The target is a bacterial four helix bundle protein, possibly a single domain of it.

Target sequence: MAKFSSFEEIISWQKSRELNKDIYNITNKNSSFSKDFGLRDQIRRSSISISSNIAEGFERETTKEFIRFLYIAKASSGEFRSQLYLAFDLDYMTKDEFSKLNLKVNEVSKLISGLIIYLNSTL

Starting nanobody, numbered sequentially like the target: QVQLQESGGGLVQPGGSLRLSCAASGTGVIIDIMGWYRQAPGKERELVASILYNGITNYAESVEGRFTISRDNVKNTLYLQMNSLKPEDTAMYYCRDFVYNSWGQGTQVTVSS

All structures and binding effects here are model predictions, and experiments might show something different.

## Variant 1: N54S

The binder's Asn54, in CDR2, only grazes target Phe4 and Glu9. Is the predicted effect of N54S on affinity positive, negative or null?

Result: Essentially null. Ser54 makes no steady contact, and the binder's Ile30 leaves target Glu107 and Leu111 at no apparent cost. Asn54 probably contributes little. The starting design remains the running best.

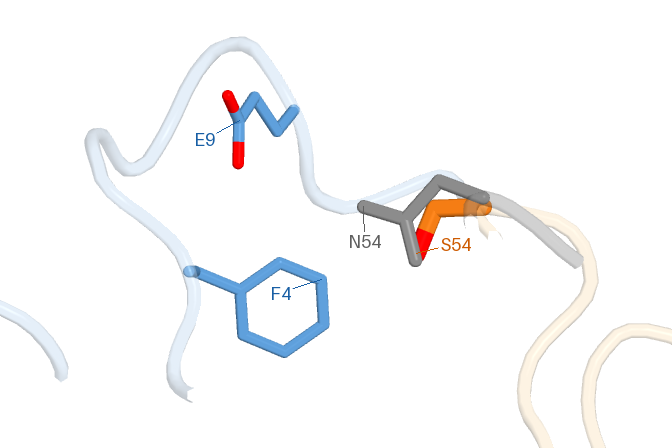
N54S near target Phe4 and Glu9, with the old side chain in gray, the new one in orange and target residues in blue. Throughout, dashed lines are the polar contacts of just the one model drawn; the text follows the consensus of the predictions, so the two can differ.

## Variant 2: I33T+R96Q

In the binder, CDR1's Ile33 rests against target Leu115 and Tyr118, while CDR3's Arg96 brushes target Ile117. Does I33T+R96Q push predicted affinity up or down?

Result: Far down, and the pair is dropped. No reliable binding pose emerges. Threonine may be too small and polar for this hydrophobic patch, though the two mutations cannot be separated.

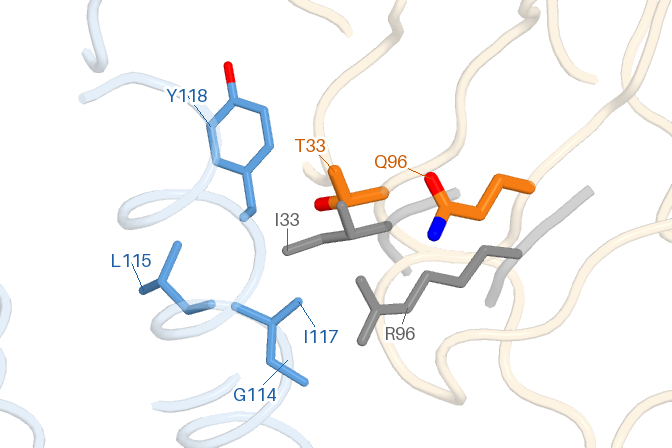
I33T+R96Q beside target Gly114, Leu115, Ile117 and Tyr118.

## Variant 3: D32L+L52N

The binder's Asp32 (CDR1) lies against target Ile11 and Leu111, and its Leu52 (CDR2) against target Phe4 and Tyr118. Does D32L+L52N raise, lower or preserve modelled binding?

Result: It lowers it sharply and is discarded. The complex again cannot be placed with confidence. A polar asparagine plausibly fits poorly against two aromatic rings, but Leu32 could also be responsible.

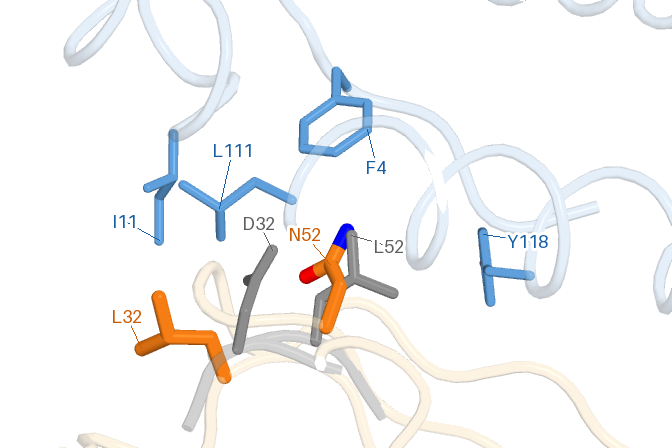
D32L+L52N laid onto the earlier design's pose, with target Phe4, Ile11, Leu111 and Tyr118.

## Variant 4: F98P

The binder's Phe98, in CDR3, covers Gly114, Ile117 and Tyr118 on a target helix. Would F98P be expected to mature affinity?

Result: No, predicted affinity erodes severely, so Phe98 stays. Pro98 reaches only target Ile117. Glycine's lack of a side chain leaves room on the helix for a flat ring, which proline probably cannot replace. Proline may also distort the loop.

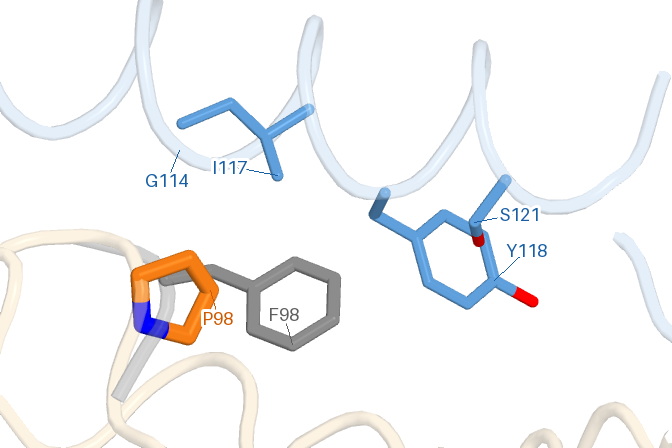
F98P facing target Gly114, Ile117, Tyr118 and Ser121.

## Variant 5: V29G

The binder's Val29, in CDR1, has no steady contact with the target. Is the computed effect of V29G on affinity positive, negative or null?

Result: Positive, and this becomes the running best. Gly29 just skims target Glu107. Elsewhere, the binder's Asn58 settles against target Tyr118, while Ile30 loses target Glu107 and Leu111, and Asp32 loses target Leu111. These contacts do not readily explain the gain, though glycine's flexibility may let the loop relax.

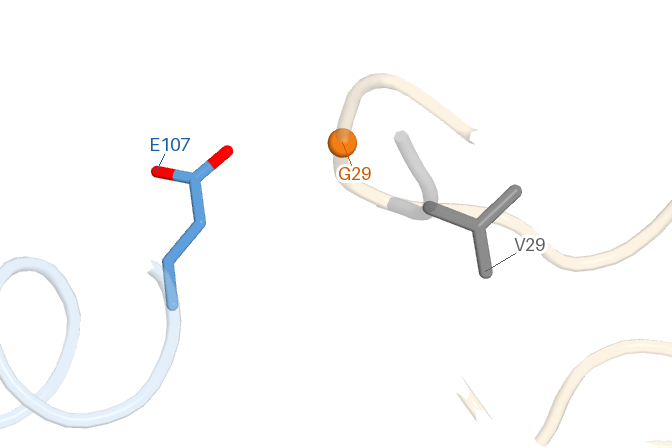
V29G near target Glu107.

## Variant 6: L52F

The binder's Leu52 touches target Phe4, in the N-terminal loop, and the helical Tyr118. Which way does L52F move predicted affinity?

Result: Up, and L52F joins V29G in the running best. Phe52 keeps both contacts and adds target Leu115. The binder's Ser50 and Asn58 now hydrogen-bond to target Tyr118, in Asn58's case replacing a packing contact. The larger ring probably fills the hydrophobic space between loop and helix more completely.

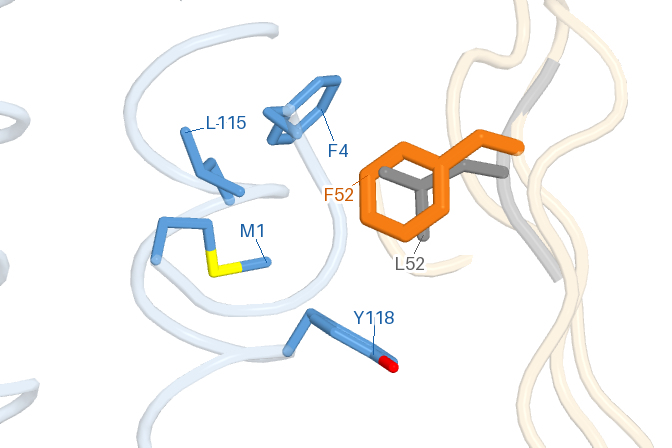
L52F among target Met1, Phe4, Leu115 and Tyr118.

## Variant 7: I33W+I56A

The binder's Ile33 sits on target Leu115 and Tyr118, and its Ile56 (CDR2) on target Lys3 and Phe4. Consider I33W+I56A. Does it raise, lower or preserve predicted binding?

Result: It lowers it greatly, and neither mutation is kept. Trp33 adds target Gly114, while Ala56 only grazes target Lys3. The binder's framework residues Tyr37 and Leu47 both reach target Ser121, and Leu47 also meets target Tyr118. However, binder Asp32 loses target Ile11, Phe52 loses target Leu115, and Ser50 loses its hydrogen bond. Tryptophan's bulk may shift the binder, alanine may leave a gap, or both.

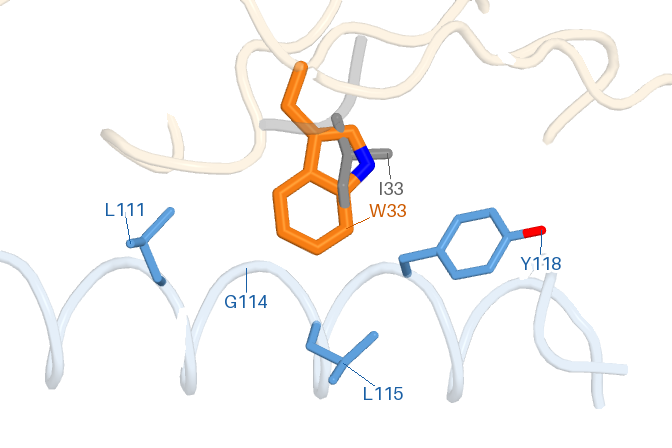
I33W against target Leu111, Gly114, Leu115 and Tyr118.

## Variant 8: R96Y+N101D

The binder's Arg96 and Asn101, both in CDR3, each make only glancing contact with target Ile117. Does R96Y+N101D count as affinity-maturing in the predictions?

Result: Yes, modelled affinity improves, and both mutations enter the running best. Tyr96 still only brushes target Ile117, Asp101 has no steady contact, and the binder's Ser50 loses its hydrogen bond to target Tyr118. The contacts leave the gain unexplained. Better support for CDR3 or a more negative charge near a lysine-bearing helix could help, but neither mutation can be credited alone.

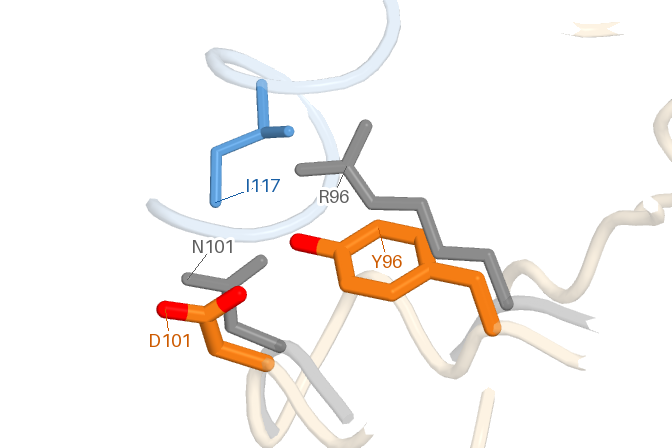
R96Y+N101D beside target Ile117.

## Variant 9: F52W

The binder's Phe52 nestles against target Phe4, Leu115 and Tyr118. Is the modelled effect of F52W on affinity positive, negative or null?

Result: Negative, so Phe52 stays. Trp52 touches the same residues, and the contacts alone do not account for the decline. The double ring may be too bulky to sit comfortably in a space that phenylalanine already fills.

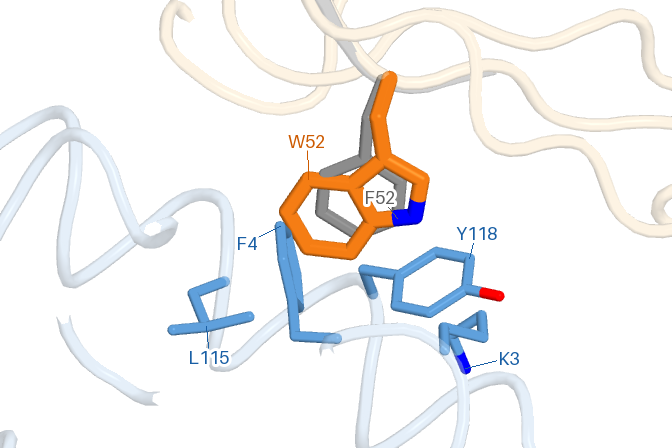
F52W with target Lys3, Phe4, Leu115 and Tyr118.

## Variant 10: F98Q

In the running best, Phe98 still spans target Gly114, Ile117 and Tyr118. Does F98Q send computed affinity up or down?

Result: Steeply down, and it is set aside. Gln98 holds target Ile117 and Tyr118 but not Gly114, and the binder's Ile33 slips off target Leu115. Glutamine, like proline, leaves the glycine uncovered, which suggests that this spot needs a broad, nonpolar face.

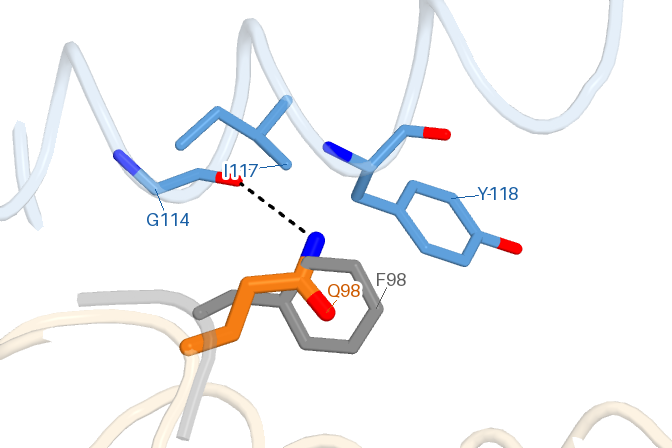
F98Q over target Gly114, Ile117 and Tyr118.

## Variant 11: Y96L

The binder's Tyr96 is only lightly in touch with target Ile117. Is Y96L predicted to raise, lower or preserve binding?

Result: It lowers it, and Tyr96 is retained. Leu96 has no steady target contact. Because Asp101 is unchanged, this comparison shows that the side chain at 96 matters in its own right, perhaps through tyrosine's ring bracing CDR3.

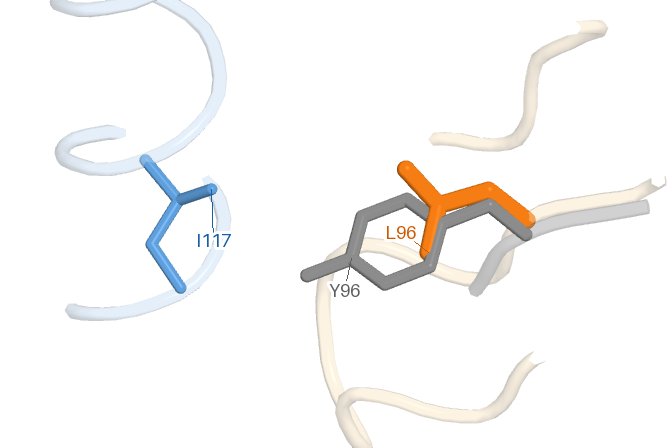
Y96L near target Ile117.

## Variant 12: F52L

F52L returns the binder's original leucine to the spot where Phe52 meets target Phe4, Leu115 and Tyr118. Would it mature predicted affinity?

Result: No, the prediction worsens greatly, and Phe52 stays. Leu52 loses target Leu115, and the binder's Asp32 regaining target Leu111 does not compensate. This mirrors L52F and supports the idea that leucine underfills the site.

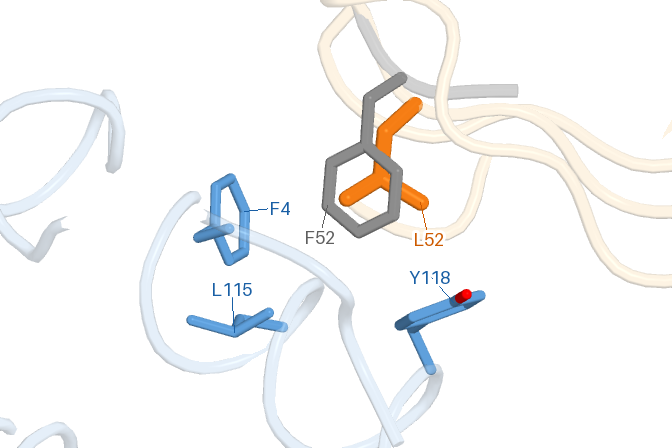
F52L among target Phe4, Leu115 and Tyr118.

## Variant 13: S50R+F98Y

The binder's Ser50, in CDR2, leans on target Tyr118, which Phe98 also touches along with target Gly114 and Ile117. Is the expected effect of S50R+F98Y on affinity positive, negative or null?

Result: Strongly negative, and the pair is dropped. No dependable pose is found. A long, charged arginine may crowd target Tyr118, or the added hydroxyl at 98 may have nowhere to go. This variant cannot tell us which.

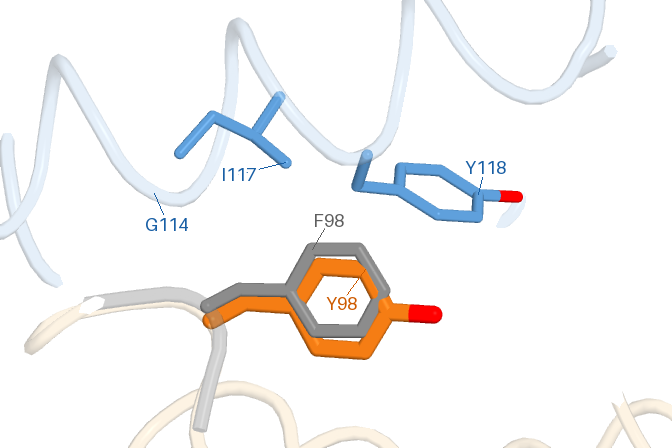
F98Y beside target Gly114, Ile117 and Tyr118.

## Variant 14: S50D

The binder's Ser50 touches target Tyr118 but currently forms no hydrogen bond with it. Does S50D push predicted affinity up or down?

Result: Down, so Ser50 stays. Asp50 both touches and hydrogen-bonds to target Tyr118, but in CDR3, Phe98 loses target Gly114 and Val99 loses target Leu111. The new bond probably cannot repay the lost packing and the cost of partly burying a charge.

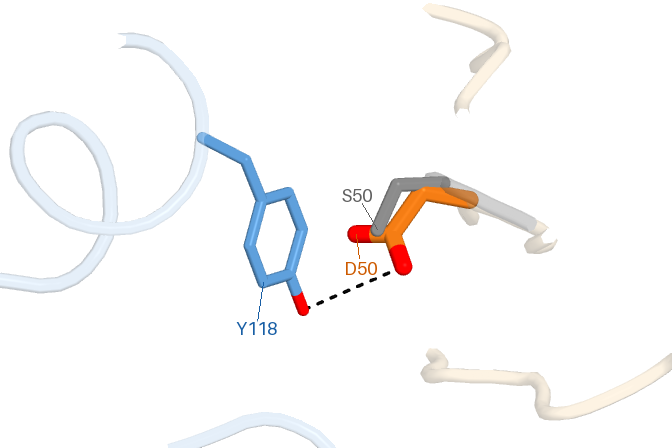
S50D next to target Tyr118.

## Variant 15: Y96M

Consider Y96M, at the edge of the interface where the binder's Tyr96 skims target Ile117. Does it raise, lower or preserve computed binding?

Result: It lowers it, leaving the running best unchanged. Met96 grazes target Ile117 much as tyrosine does, and the binder's Asp101 now rests against it too. The contacts do not explain the loss, but with leucine also falling short, hydrophobicity alone seems insufficient here.

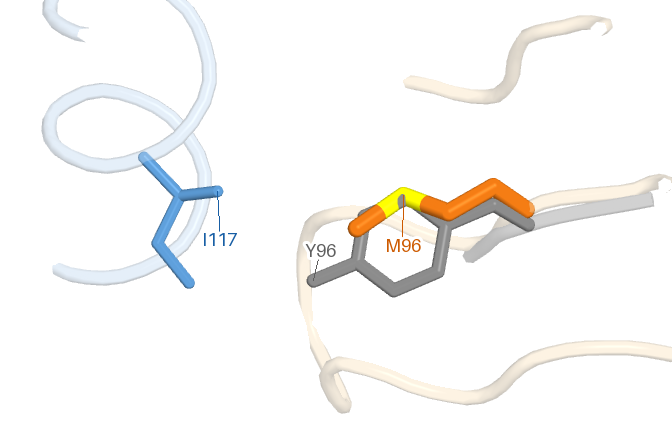
Y96M near target Ile117.

## Variant 16: F52L+I56V

The binder's Phe52 contacts target Phe4, Leu115 and Tyr118, while its Ile56 now lies on target Ala2 and Phe4. Is F52L+I56V expected to mature affinity?

Result: No, modelled affinity erodes badly, and neither mutation is kept. Leu52 gives up target Leu115, the shorter Val56 keeps only target Ala2, and the binder's Asp32 picks up target Leu111. F52L causes a large predicted drop by itself, so valine's share is unclear.

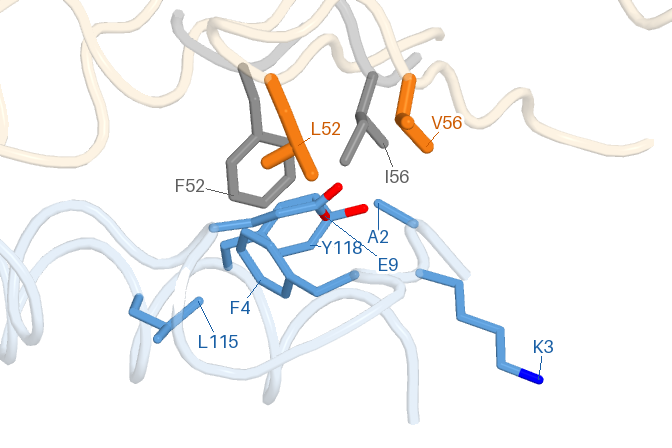
F52L+I56V with target Ala2, Lys3, Phe4, Glu9, Leu115 and Tyr118.

## Variant 17: F52M+I56N

The binder's Phe52 and Ile56 both touch target Phe4, with Phe52 also on target Leu115 and Tyr118, and Ile56 on target Ala2. Is the predicted effect of F52M+I56N positive, negative or null?

Result: Heavily negative, and the running best stands. Met52, like leucine, misses target Leu115. Asn56 trades its packing for a hydrogen bond to the backbone of target Lys3. Reduced hydrophobic coverage is a likely cause, though it cannot be assigned to one mutation.

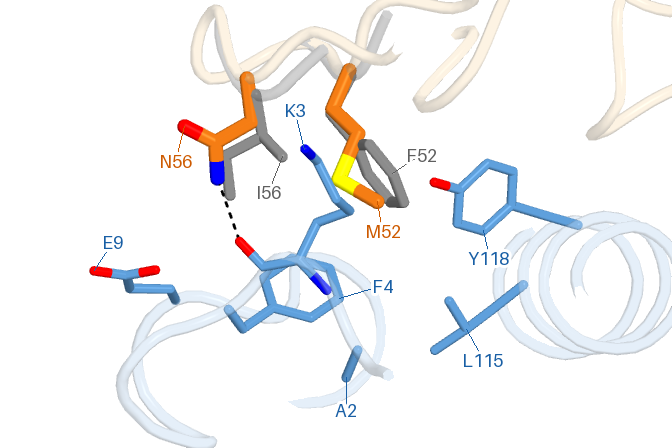
F52M+I56N with target Ala2, Lys3, Phe4, Glu9, Leu115 and Tyr118.

## What this target wants

The best design overall is V29G+L52F+R96Y+N101D. It has a confidently modelled interface and is predicted to bind far better than the starting nanobody.

Final sequence: QVQLQESGGGLVQPGGSLRLSCAASGTGGIIDIMGWYRQAPGKERELVASIFYNGITNYAESVEGRFTISRDNVKNTLYLQMNSLKPEDTAMYYCYDFVYDSWGQGTQVTVSS

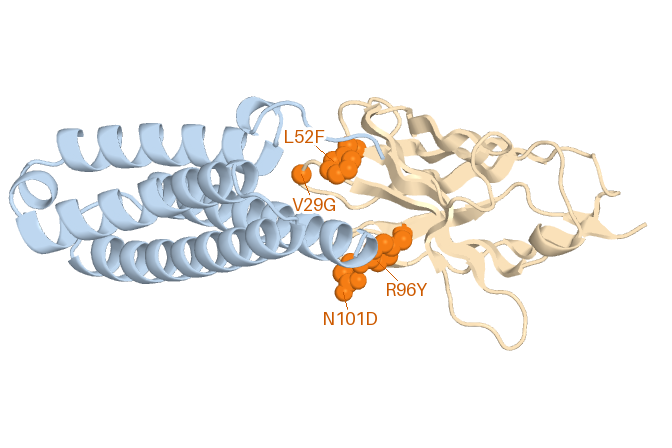
The final complex, with the target in pale blue, the binder in pale orange and side chains that differ from the start as orange spheres.

The predictions favor close hydrophobic packing around target Tyr118. Phenylalanine at binder position 52 connects it with target Phe4 and Leu115, and does better than either leucine or tryptophan. Phenylalanine at 98 covers target Gly114, Ile117 and Tyr118, where proline and glutamine do poorly. A small, neutral serine at 50 is preferred to aspartate.

The binder's Ile33, on target Leu115 and Tyr118, and Ile56, on target Ala2 and Phe4, look worth keeping, though they are only ever changed alongside other mutations. Around this core, binder Ile30, Asp32 and Tyr53 meet target Ile11, Asn58 meets target Met1, Val99 and Tyr100 meet target Lys110, and Val99 also reaches target Leu111.

At the margins, the predictions favor glycine at binder position 29 and tyrosine at 96, the latter accompanied by Asp101, despite little direct contact. They argue against overfilling or underfilling the site at 52, putting charge at 50, and giving up hydrophobic packing in exchange for a hydrogen bond.